The surface this antibody Fv covers is mostly helical, with exposed isoleucines and alanines among charged and polar side chains, and it extends onto a loop and a strand. It belongs to a BMC domain-containing protein from Chloroflexota.

Target sequence: MKGEQIMARTVGIIESRSLVDLMEATDRASKSADVRFVRYERIGEGRVATVMEGDIANLQIALEAARNGHHENGISTRLLTNVDPGLLGVFGLPGGKPWRW

Starting antibody: VH: QVKLQQSGAEFVKAGASVKLSCKTSGYNFRYRKMHWVKQSPGQGLEWIGEIYPEDDKTNYNQKFKGKATLTVDKSSSTAYMHLNSLTSEDSAVYYCTSSLGFDFSWGQGTTVTVSS VL: DIELTQSPLSLPVSLGDQASISCTSSQSLVDDNGFNQLHWYLQKPGQSPKLLIYTASYRHSGVPDRFSGSGSGTDFTLKISRVEAADLGIYFCSQTLDKPLTFGGGTKLEIK

In silico complex, binder last:
């Protein structure tokens, strides 16, 4: 078995229009569950995001922690399961082709 | 190692008030919501409400508005529930439970017995 | 409020039997990420509820694989493939999709 084969990934996304709020939410998420920070991304139009990776249970816990700290108005989250291997590079995950947004 | 230790049993007269406590350890008290749940003898579970310790924001089940008041003391990592104007219908086991998403950790329960 | 209806209310079994418990929600429990926010608990006498299954079908850490959850939307099932004495008690479903949080009325699993 090759231990470095690309595997299906689960990805969490935290998004905000405030970098400070995003950083605070990301910190809470990272401290609340065993998830891995992948990167920050500036999306445009004043939107910023954090990409995280982890298993489904830990991501659900982490994303709830991110939402709890910001009165629901400033933070949105998304959980993506079984990310298509062709999209791993978009999220900055191992095994995808490097690219820029 | 999330641990929730609730205060001891209460034996009180109708019309009185009681304040129950829930001391926590093993996690960052500010990151998880604290809920309170009522279990009457022979009955199911009823959610009373929640408090978020970081900002003291509360949400109550409409059924318990005016009956229950939720507070926290962040310096001692302790949550409280005050029940006023007790009647025999308030006799129950009360649980505190701490959550992040689906992940709930429960205290051992506090029995409140209200006598006429 | 989201209403959860469990059946049966009492389920007498012999040890080693399979048990099946139903929970029906008054509205869909699927969240924006596609997870059903429906959970199963066991409460033994004198104890607090213990999580068995989260988000319809995922076993909580340490829960034996003879427990399984299934269903989506409004209809959910908990199955126990081989009932042991340690499984006796009251089973509750609960939902965390919307507030107030609500619970099913309970199903007592007991020896015939």
């Amino acid at each position: 078995m090759k231990g470095e084969q690309i595997m299906a990934r689960t990805v969490g996304i935290i998004e905000s229009r405030s970098l400070v709020d995003l950083m605070e939410a990301t910190d809470r998420a990272s401290k609340s569950a065993d998830v891995r920070f992948v990167r920050y991304e500036r999306i445009g139009e004043g939107r910023v995001a954090t990409v995280m990776e982890g298993d489904i249970a830990n991501l659900q816990i982490a994303l709830e922690a991110a939402r709890n700290g910001h009165h629901e108005n400033g933070i949105s989250t998304r959980l993506l399961t079984n990310v298509d291997p062709g999209l791993l590079g978009v999220f900055g995950l191992p095994g995808g082709k490097p690219w820029r947004w | 190692q999330v641990k929730l230790q609730q205060s001891g049993a209460e034996f009180v007269k109708a019309g009185a008030s009681v304040k129950l406590s829930c001391k926590t350890s093993g996690y960052n008290f500010r990151y998880r919501k604290m809920h309170w749940v009522k279990q009457s003898p022979g009955q199911g579970l009823e959610w009373i409400g929640e408090i978020y310790p970081e900002d003291d924001k509360t949400n109550y089940n409409q059924k318990f508005k005016g009956k229950a008041t939720l507070t926290v003391d962040k310096s001692s990592s302790t949550a409280y529930m005050h029940l006023n104007s007790l009647t025999s219908e308030d006799s129950a086991v009360y649980y505190c439970t701490s959550s992040l998403g689906f992940d709930f950790s429960w205290g051992q329960g506090t029995t409140v017995t209200v006598s006429s | 409020d989201i209403e959860l209806t469990q059946s049966p209310l009492s389920l007498p079994v012999s040890l080693g039997d399979q048990a099946s418990i139903s929970c029906t929600s008054s509205q869909s429990l699927v969240d924006d990420n596609g997870f059903n926010q429906l959970h199963w608990y066991l409460q033994k006498p004198g104890q607090s509820p213990k999580l068995l299954i989260y988000t319809a079908s995922y076993r909580h850490s340490g829960v034996p694989d003879r427990f399984s959850g299934s269903g989506s939307g409004t209809d959910f099932t908990l199955k126990i493939s081989r009932v042991e004495a340690a499984d006796l008690g009251i089973y509750f479903c609960s939902q965390t999709l919307d507030k107030p949080l609500t619970f099913g009325g309970g199903t007592k699993l007991e020896i015939k």

All structures and binding changes here are computational predictions, not observations. Antibody residues carry H: for the heavy chain or L: for the light chain, while unprefixed residues belong to the target. Numbering runs sequentially along each chain. Each mutant is compared with the parent sequence, the best design so far.

Problem: What happens with H:Y31S in CDR-H1 and H:D103G in CDR-H3?

Solution: Predicted affinity decreases sharply. In the parent sequence, H:Y31 rests against R28 and K31, and H:D103 against I61. With both side chains cut back, no reliable binding arrangement emerges, and neither edit can be blamed alone.

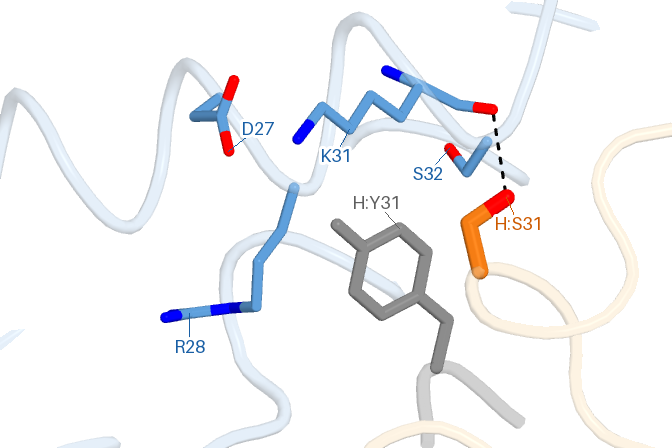
H:Y31S is shown near D27, R28, K31 and S32, with the old side chain gray, the new one orange and target residues blue. The close-ups each come from a single predicted structure, whose polar contacts are dashed; the text goes by what most predictions agree on, which may be fewer bonds.

Problem: How does L:F35V, a smaller hydrophobic residue in CDR-L1, fare?

Solution: It is predicted to bind far worse. The phenylalanine covers I56 and L79, whereas the mutant cannot be placed with confidence. Valine may be too short to span this nonpolar patch.

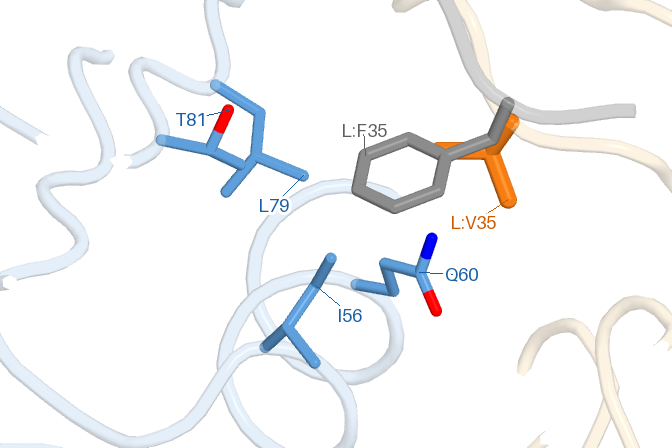
L:F35V appears beside I56, Q60, L79 and T81.

Problem: What follows from H:Y52M and H:E54Y, both in CDR-H2?

Solution: The pair is computed to be unfavorable. Methionine keeps the old tyrosine's contact with N68 but not G69. The new H:Y54 reaches G69 instead, giving up the glutamate's salt bridge to R28, which may account for part of the loss.

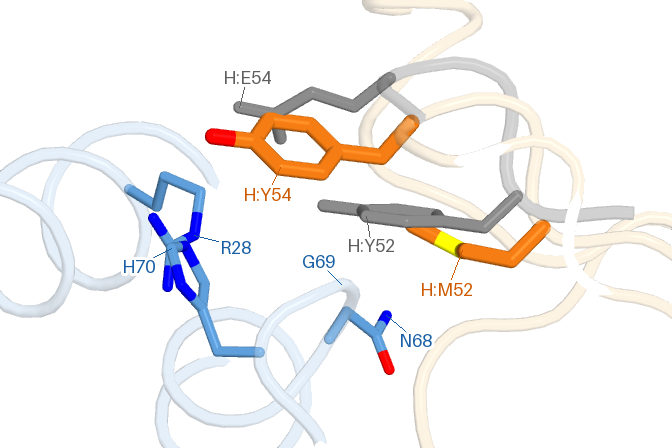
H:Y52M and H:E54Y are drawn with R28, N68, G69 and H70.

Problem: What about H:Y52F together with the CDR-H3 edits H:S99G and H:F104R?

Solution: This mutant comes out ahead in the prediction and becomes the parent sequence. Without its hydroxyl, the ring at H:52 lies against A65 and N68 rather than N68 and G69. H:99 makes no lasting contact before or after, and the new H:R104 only grazes N58.

The antibody also shifts. H:L100 leaves I61, E64 and A65, while CDR-H1 engages further: H:N28 meets K31, H:Y31 adds S32, and H:R32 hydrogen-bonds to the S32 backbone. This reseating may explain the gain, though no single edit can claim it.

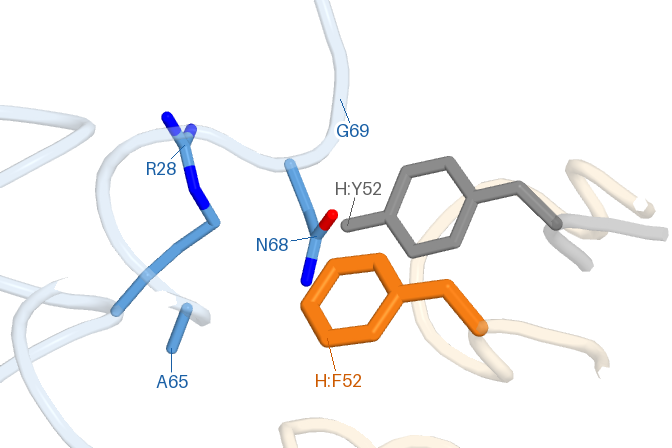
H:Y52F is shown among R28, A65, N68 and G69.

Problem: How does CDR-H3 respond to H:D103P?

Solution: The edit is predicted to diminish binding greatly. The aspartate now has no stable target contact, yet the mutant yields no dependable complex. Proline restricts the backbone and removes an amide hydrogen, so it may distort the loop.

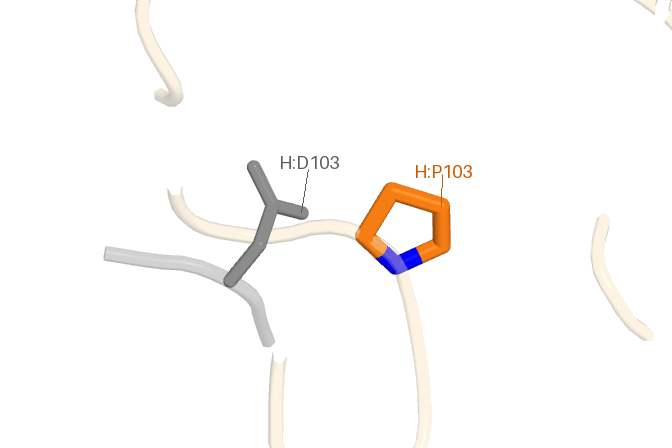
H:D103P is laid onto the parent sequence's pose, with no target residue close enough to draw.

Problem: What does the polar edit H:Y31Q do?

Solution: It comes out far behind in the prediction. Tyrosine lies across R28, K31 and S32, and with glutamine the antibody's placement becomes uncertain. A broad ring probably suits the long arginine and lysine side chains better than a flexible amide does.

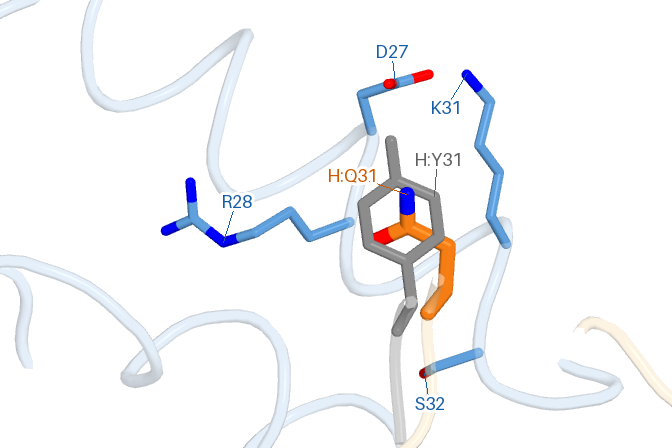
H:Y31Q appears with D27, R28, K31 and S32.

Problem: And if H:Y31G removes that side chain entirely?

Solution: Predicted affinity decreases. Glycine hydrogen-bonds to S32 through its backbone, but the ring's packing is gone. H:R32 now touches S32 without its hydrogen bond, and H:K33 leaves E64. Glycine costs less than glutamine, so size alone does not explain this position.

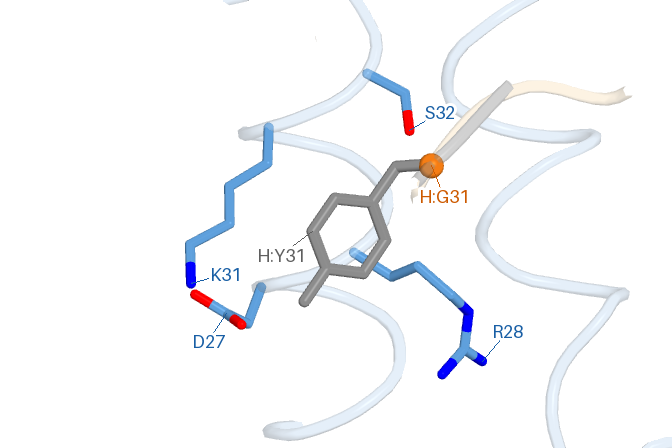
H:Y31G is drawn beside D27, R28, K31 and S32.

Problem: What comes of L:F35L with L:T96S in CDR-L3?

Solution: The pair is predicted to boost binding, and both edits are kept. Leucine holds I56 and L79, though it drops the phenylalanine's contact with T81. One carbon longer than valine, it plausibly has the reach that valine lacks. L:96 has no steady contact in either form, but its contribution cannot be separated.

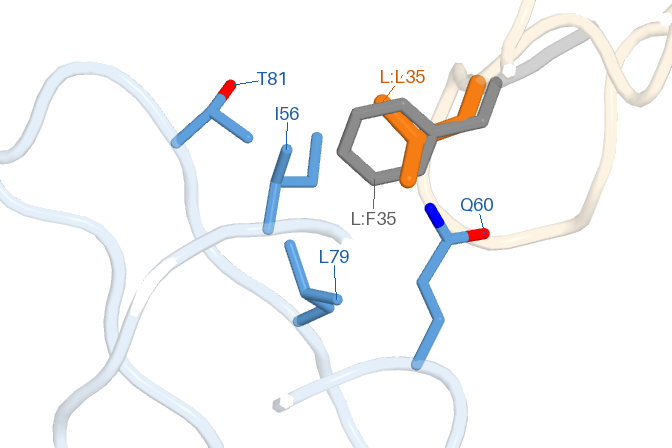
L:F35L is shown with I56, Q60, L79 and T81.

Problem: Suppose the reversions H:F52Y and H:R104F accompany H:L100A in CDR-H3. What results?

Solution: The mutant is predicted to bind worse. H:52 trades R28 for G69 while keeping N68, H:A100 gains I61 and E64, and H:104 remains without a stable contact. Meanwhile H:D55 loses its hydrogen bond to the G69 backbone and its packing against G69 and H70, which may outweigh those additions.

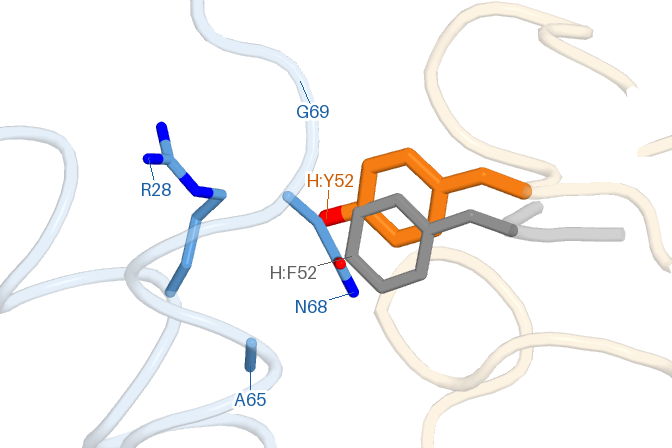
H:F52Y appears among R28, A65, N68 and G69.

Problem: How do H:N28I in CDR-H1 and L:Y58S in CDR-L2 fare together?

Solution: They are computed to be strongly unfavorable. Isoleucine sits against K31, which asparagine only brushes, but serine abandons the tyrosine's contact with I56. L:L35 also loses L79, and L:T55 its hydrogen bond to Q60, suggesting that the light chain's hold loosens.

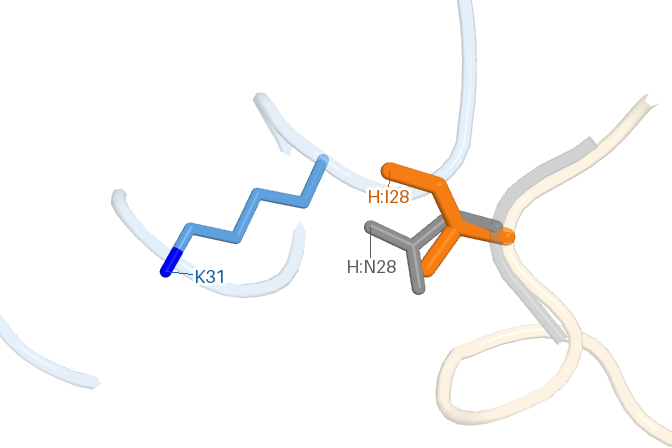
H:N28I is drawn next to K31.

Problem: What is the effect of H:R32V, H:D55Y and L:N33Y, in CDR-H1, CDR-H2 and CDR-L1?

Solution: Predicted affinity decreases steeply. The original residues hydrogen-bond to the target backbone at S32, G69 and L79, respectively, and the mutant has no convincing placement. Valine's side chain cannot make such a bond, and tyrosines may not fit where short polar groups do.

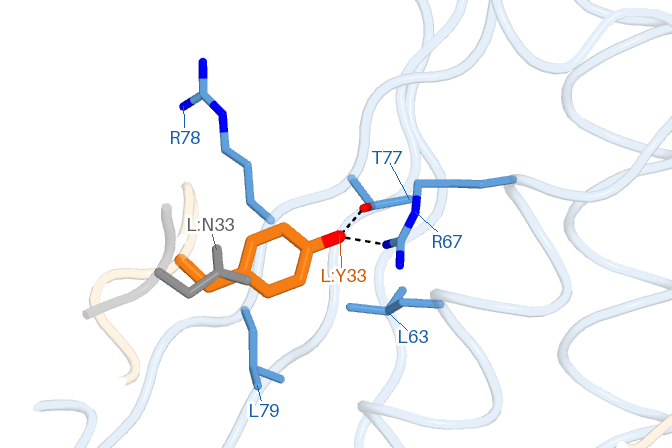
L:N33Y is shown near L63, R67, T77, R78 and L79.

Problem: What does H:D103P do now that the parent sequence carries the light-chain edits?

Solution: It is again predicted to bind far worse. Neither residue at H:103 holds the target, but H:L100 returns to I61, E64 and A65, while H:K33 loses E64 and H:D55 loses G69. This suggests an indirect effect through loop shape.

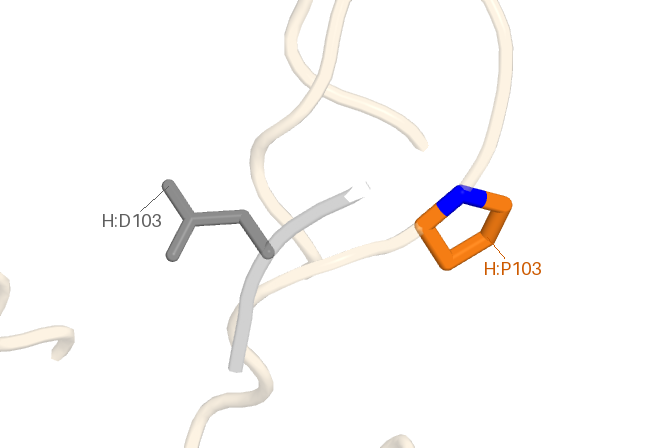
H:D103P is shown with the old binder laid onto the new pose and no target residue close enough to draw.

Problem: What happens when H:N28D puts a negative charge in CDR-H1?

Solution: Predicted affinity increases, and the edit joins the parent sequence. Aspartate, like asparagine, only skims K31, so packing does not explain the gain. H:R30 now lies near K31 too, and the carboxylate may ease the repulsion between these positive charges.

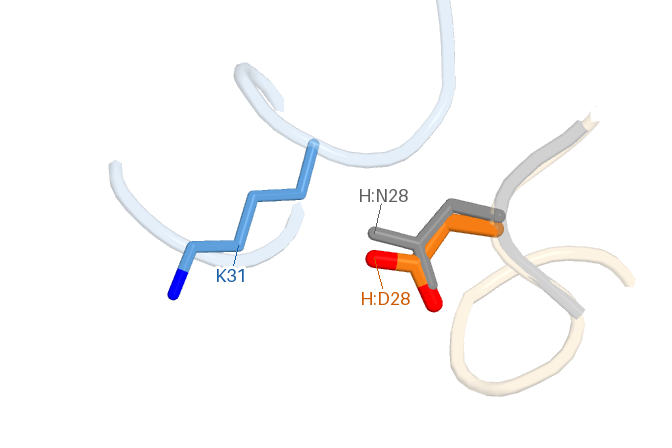
H:N28D appears beside K31.

Problem: How does H:F52Y fare alongside H:D103G?

Solution: The combination comes out far behind in the prediction. Tyrosine keeps N68 but loses A65 and G69, H:D55 releases G69, and H:F102 leaves Q60. New contacts from H:D28 to K31 and H:L100 to A57 apparently do not compensate. H:103 still has no steady contact, though glycine could make its loop too flexible.

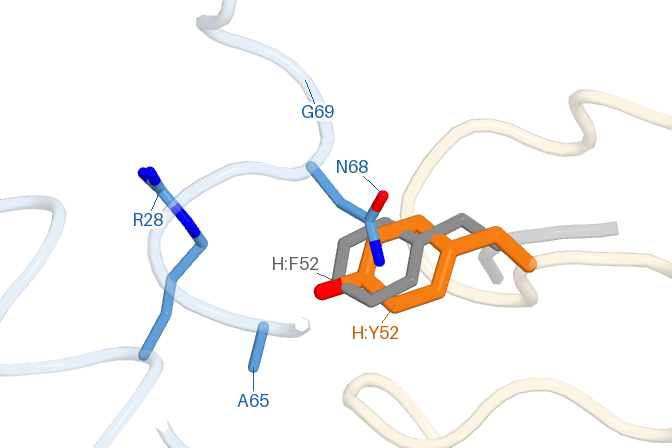
H:F52Y is drawn with R28, A65, N68 and G69.

Problem: What about H:D55S with the framework edit L:Y54I?

Solution: Together they are predicted to diminish binding. Isoleucine preserves the tyrosine's contacts with I56 and A57, but serine merely grazes N68 and H70, lacking the aspartate's bond to the G69 backbone. Although H:D28 gains K31, H:F52 loses G69 and L:T55 its bond to Q60. The missing hydrogen bonds are a plausible cause.

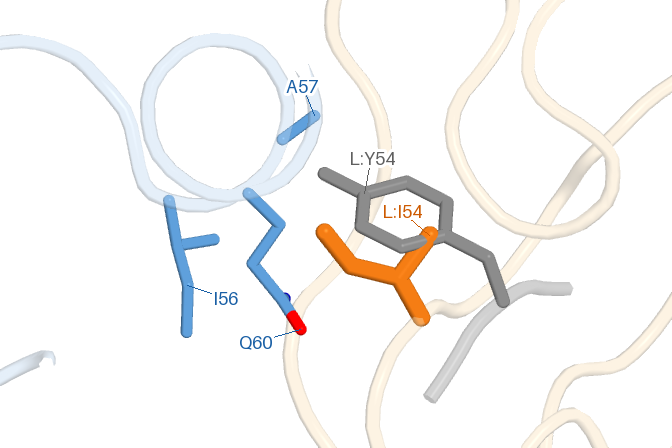
L:Y54I is shown beside I56, A57 and Q60.

Problem: Where do H:R32V, L:Y54D and the CDR-H3 edit H:F102P lead?

Solution: They are computed to be highly unfavorable. Valine touches S32 and I61 without arginine's hydrogen bond, and aspartate keeps A57 but loses I56. Proline scarcely reaches I61, where phenylalanine covers both Q60 and I61. H:D55 also lets go of G69. Removing the rings probably leaves the helix's hydrophobic face poorly covered, even with L:T55 moving onto I56.

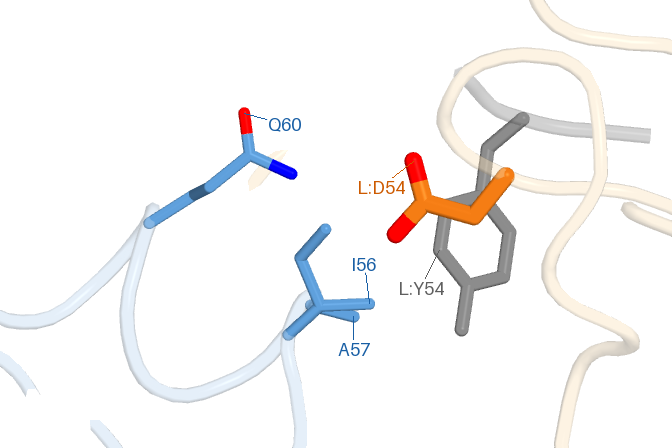
L:Y54D appears with I56, A57 and Q60.

Problem: What results from the polar pair H:Y31E and H:F52N?

Solution: This mutant is predicted to bind much worse. The parent sequence sets H:Y31 against R28, K31 and S32, and H:F52 against A65, N68 and G69. Without these rings, no trustworthy complex emerges. Any attraction between glutamate and the basic residues seems insufficient to replace the packing.

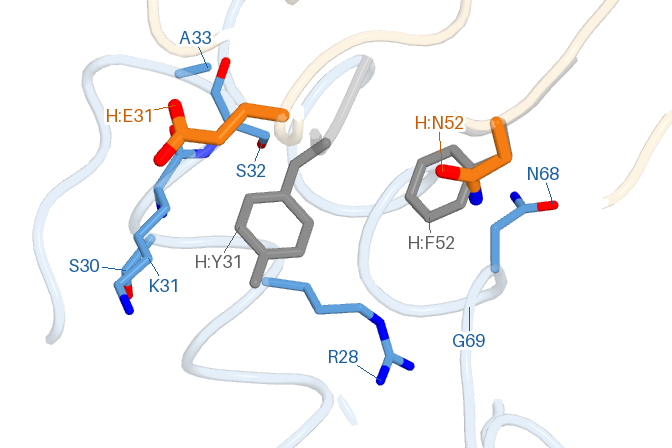
H:Y31E and H:F52N are laid onto the parent sequence's pose near R28, K31, S32, N68 and G69.

Problem: How do the amides of H:E54Q and H:F102N perform?

Solution: Predicted affinity decreases greatly. H:54 exchanges its hydrogen bond to the H70 backbone for one to R28. Asparagine only brushes A57 and I61, replacing the ring's packing against Q60 and I61. Contacts appear elsewhere, including a backbone hydrogen bond from H:G101 to E64, but H:Y31 and H:R32 lose their hold on S32. The missing ring is a likely contributor, though it is not tested alone.

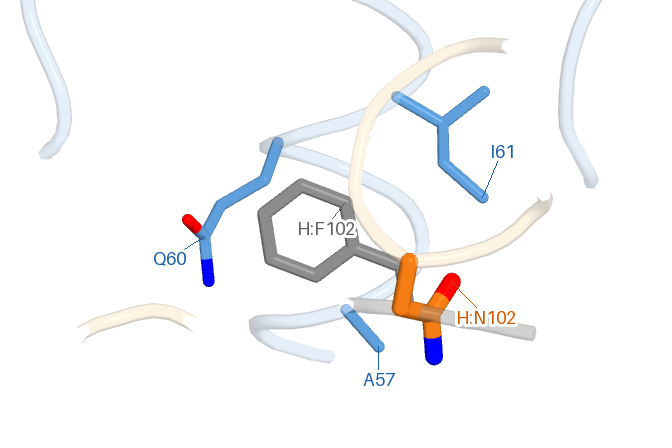
H:F102N is drawn near A57, Q60 and I61.

The best design overall carries H:N28D, H:Y52F, H:S99G, H:F104R, L:F35L and L:T96S. It is predicted to bind far better than the starting antibody, with a confidently modelled interface.

Final antibody: VH: QVKLQQSGAEFVKAGASVKLSCKTSGYDFRYRKMHWVKQSPGQGLEWIGEIFPEDDKTNYNQKFKGKATLTVDKSSSTAYMHLNSLTSEDSAVYYCTSGLGFDRSWGQGTTVTVSS VL: DIELTQSPLSLPVSLGDQASISCTSSQSLVDDNGLNQLHWYLQKPGQSPKLLIYTASYRHSGVPDRFSGSGSGTDFTLKISRVEAADLGIYFCSQSLDKPLTFGGGTKLEIK

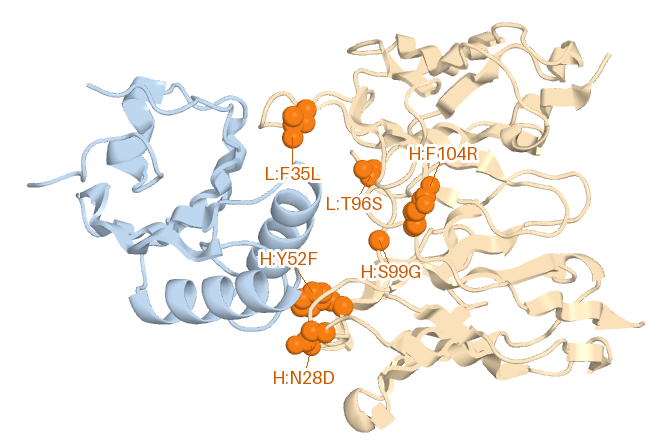
The whole final complex shows the target in pale blue, the binder in pale orange and side chains that differ from the start as orange spheres.

Against this target, the predictions favor hydrophobic cover combined with polar anchors. The cover comes from tyrosine at H:31 across R28, K31 and S32, phenylalanine at H:52 against A65, N68 and G69, and phenylalanine at H:102 over Q60 and I61. Around I56, they favor keeping L:Y54 and L:Y58, with a leucine at L:35 that also reaches L79.

The anchors are H:R32, H:E54, H:D55 and L:N33, which hydrogen-bond to the target backbone, along with L:Q37 and L:T55, which bond to Q60. An aspartate at H:28, near K31, is also computed to help.

The clearest changes to avoid, each predicted to diminish binding on its own, are glutamine or glycine at H:31, valine at L:35 and proline at H:103. Replacing the backbone anchors, or the rings at H:52, H:102, L:54 and L:58 with nonaromatic residues, also looks unfavorable in the predictions, although that evidence comes from combined edits.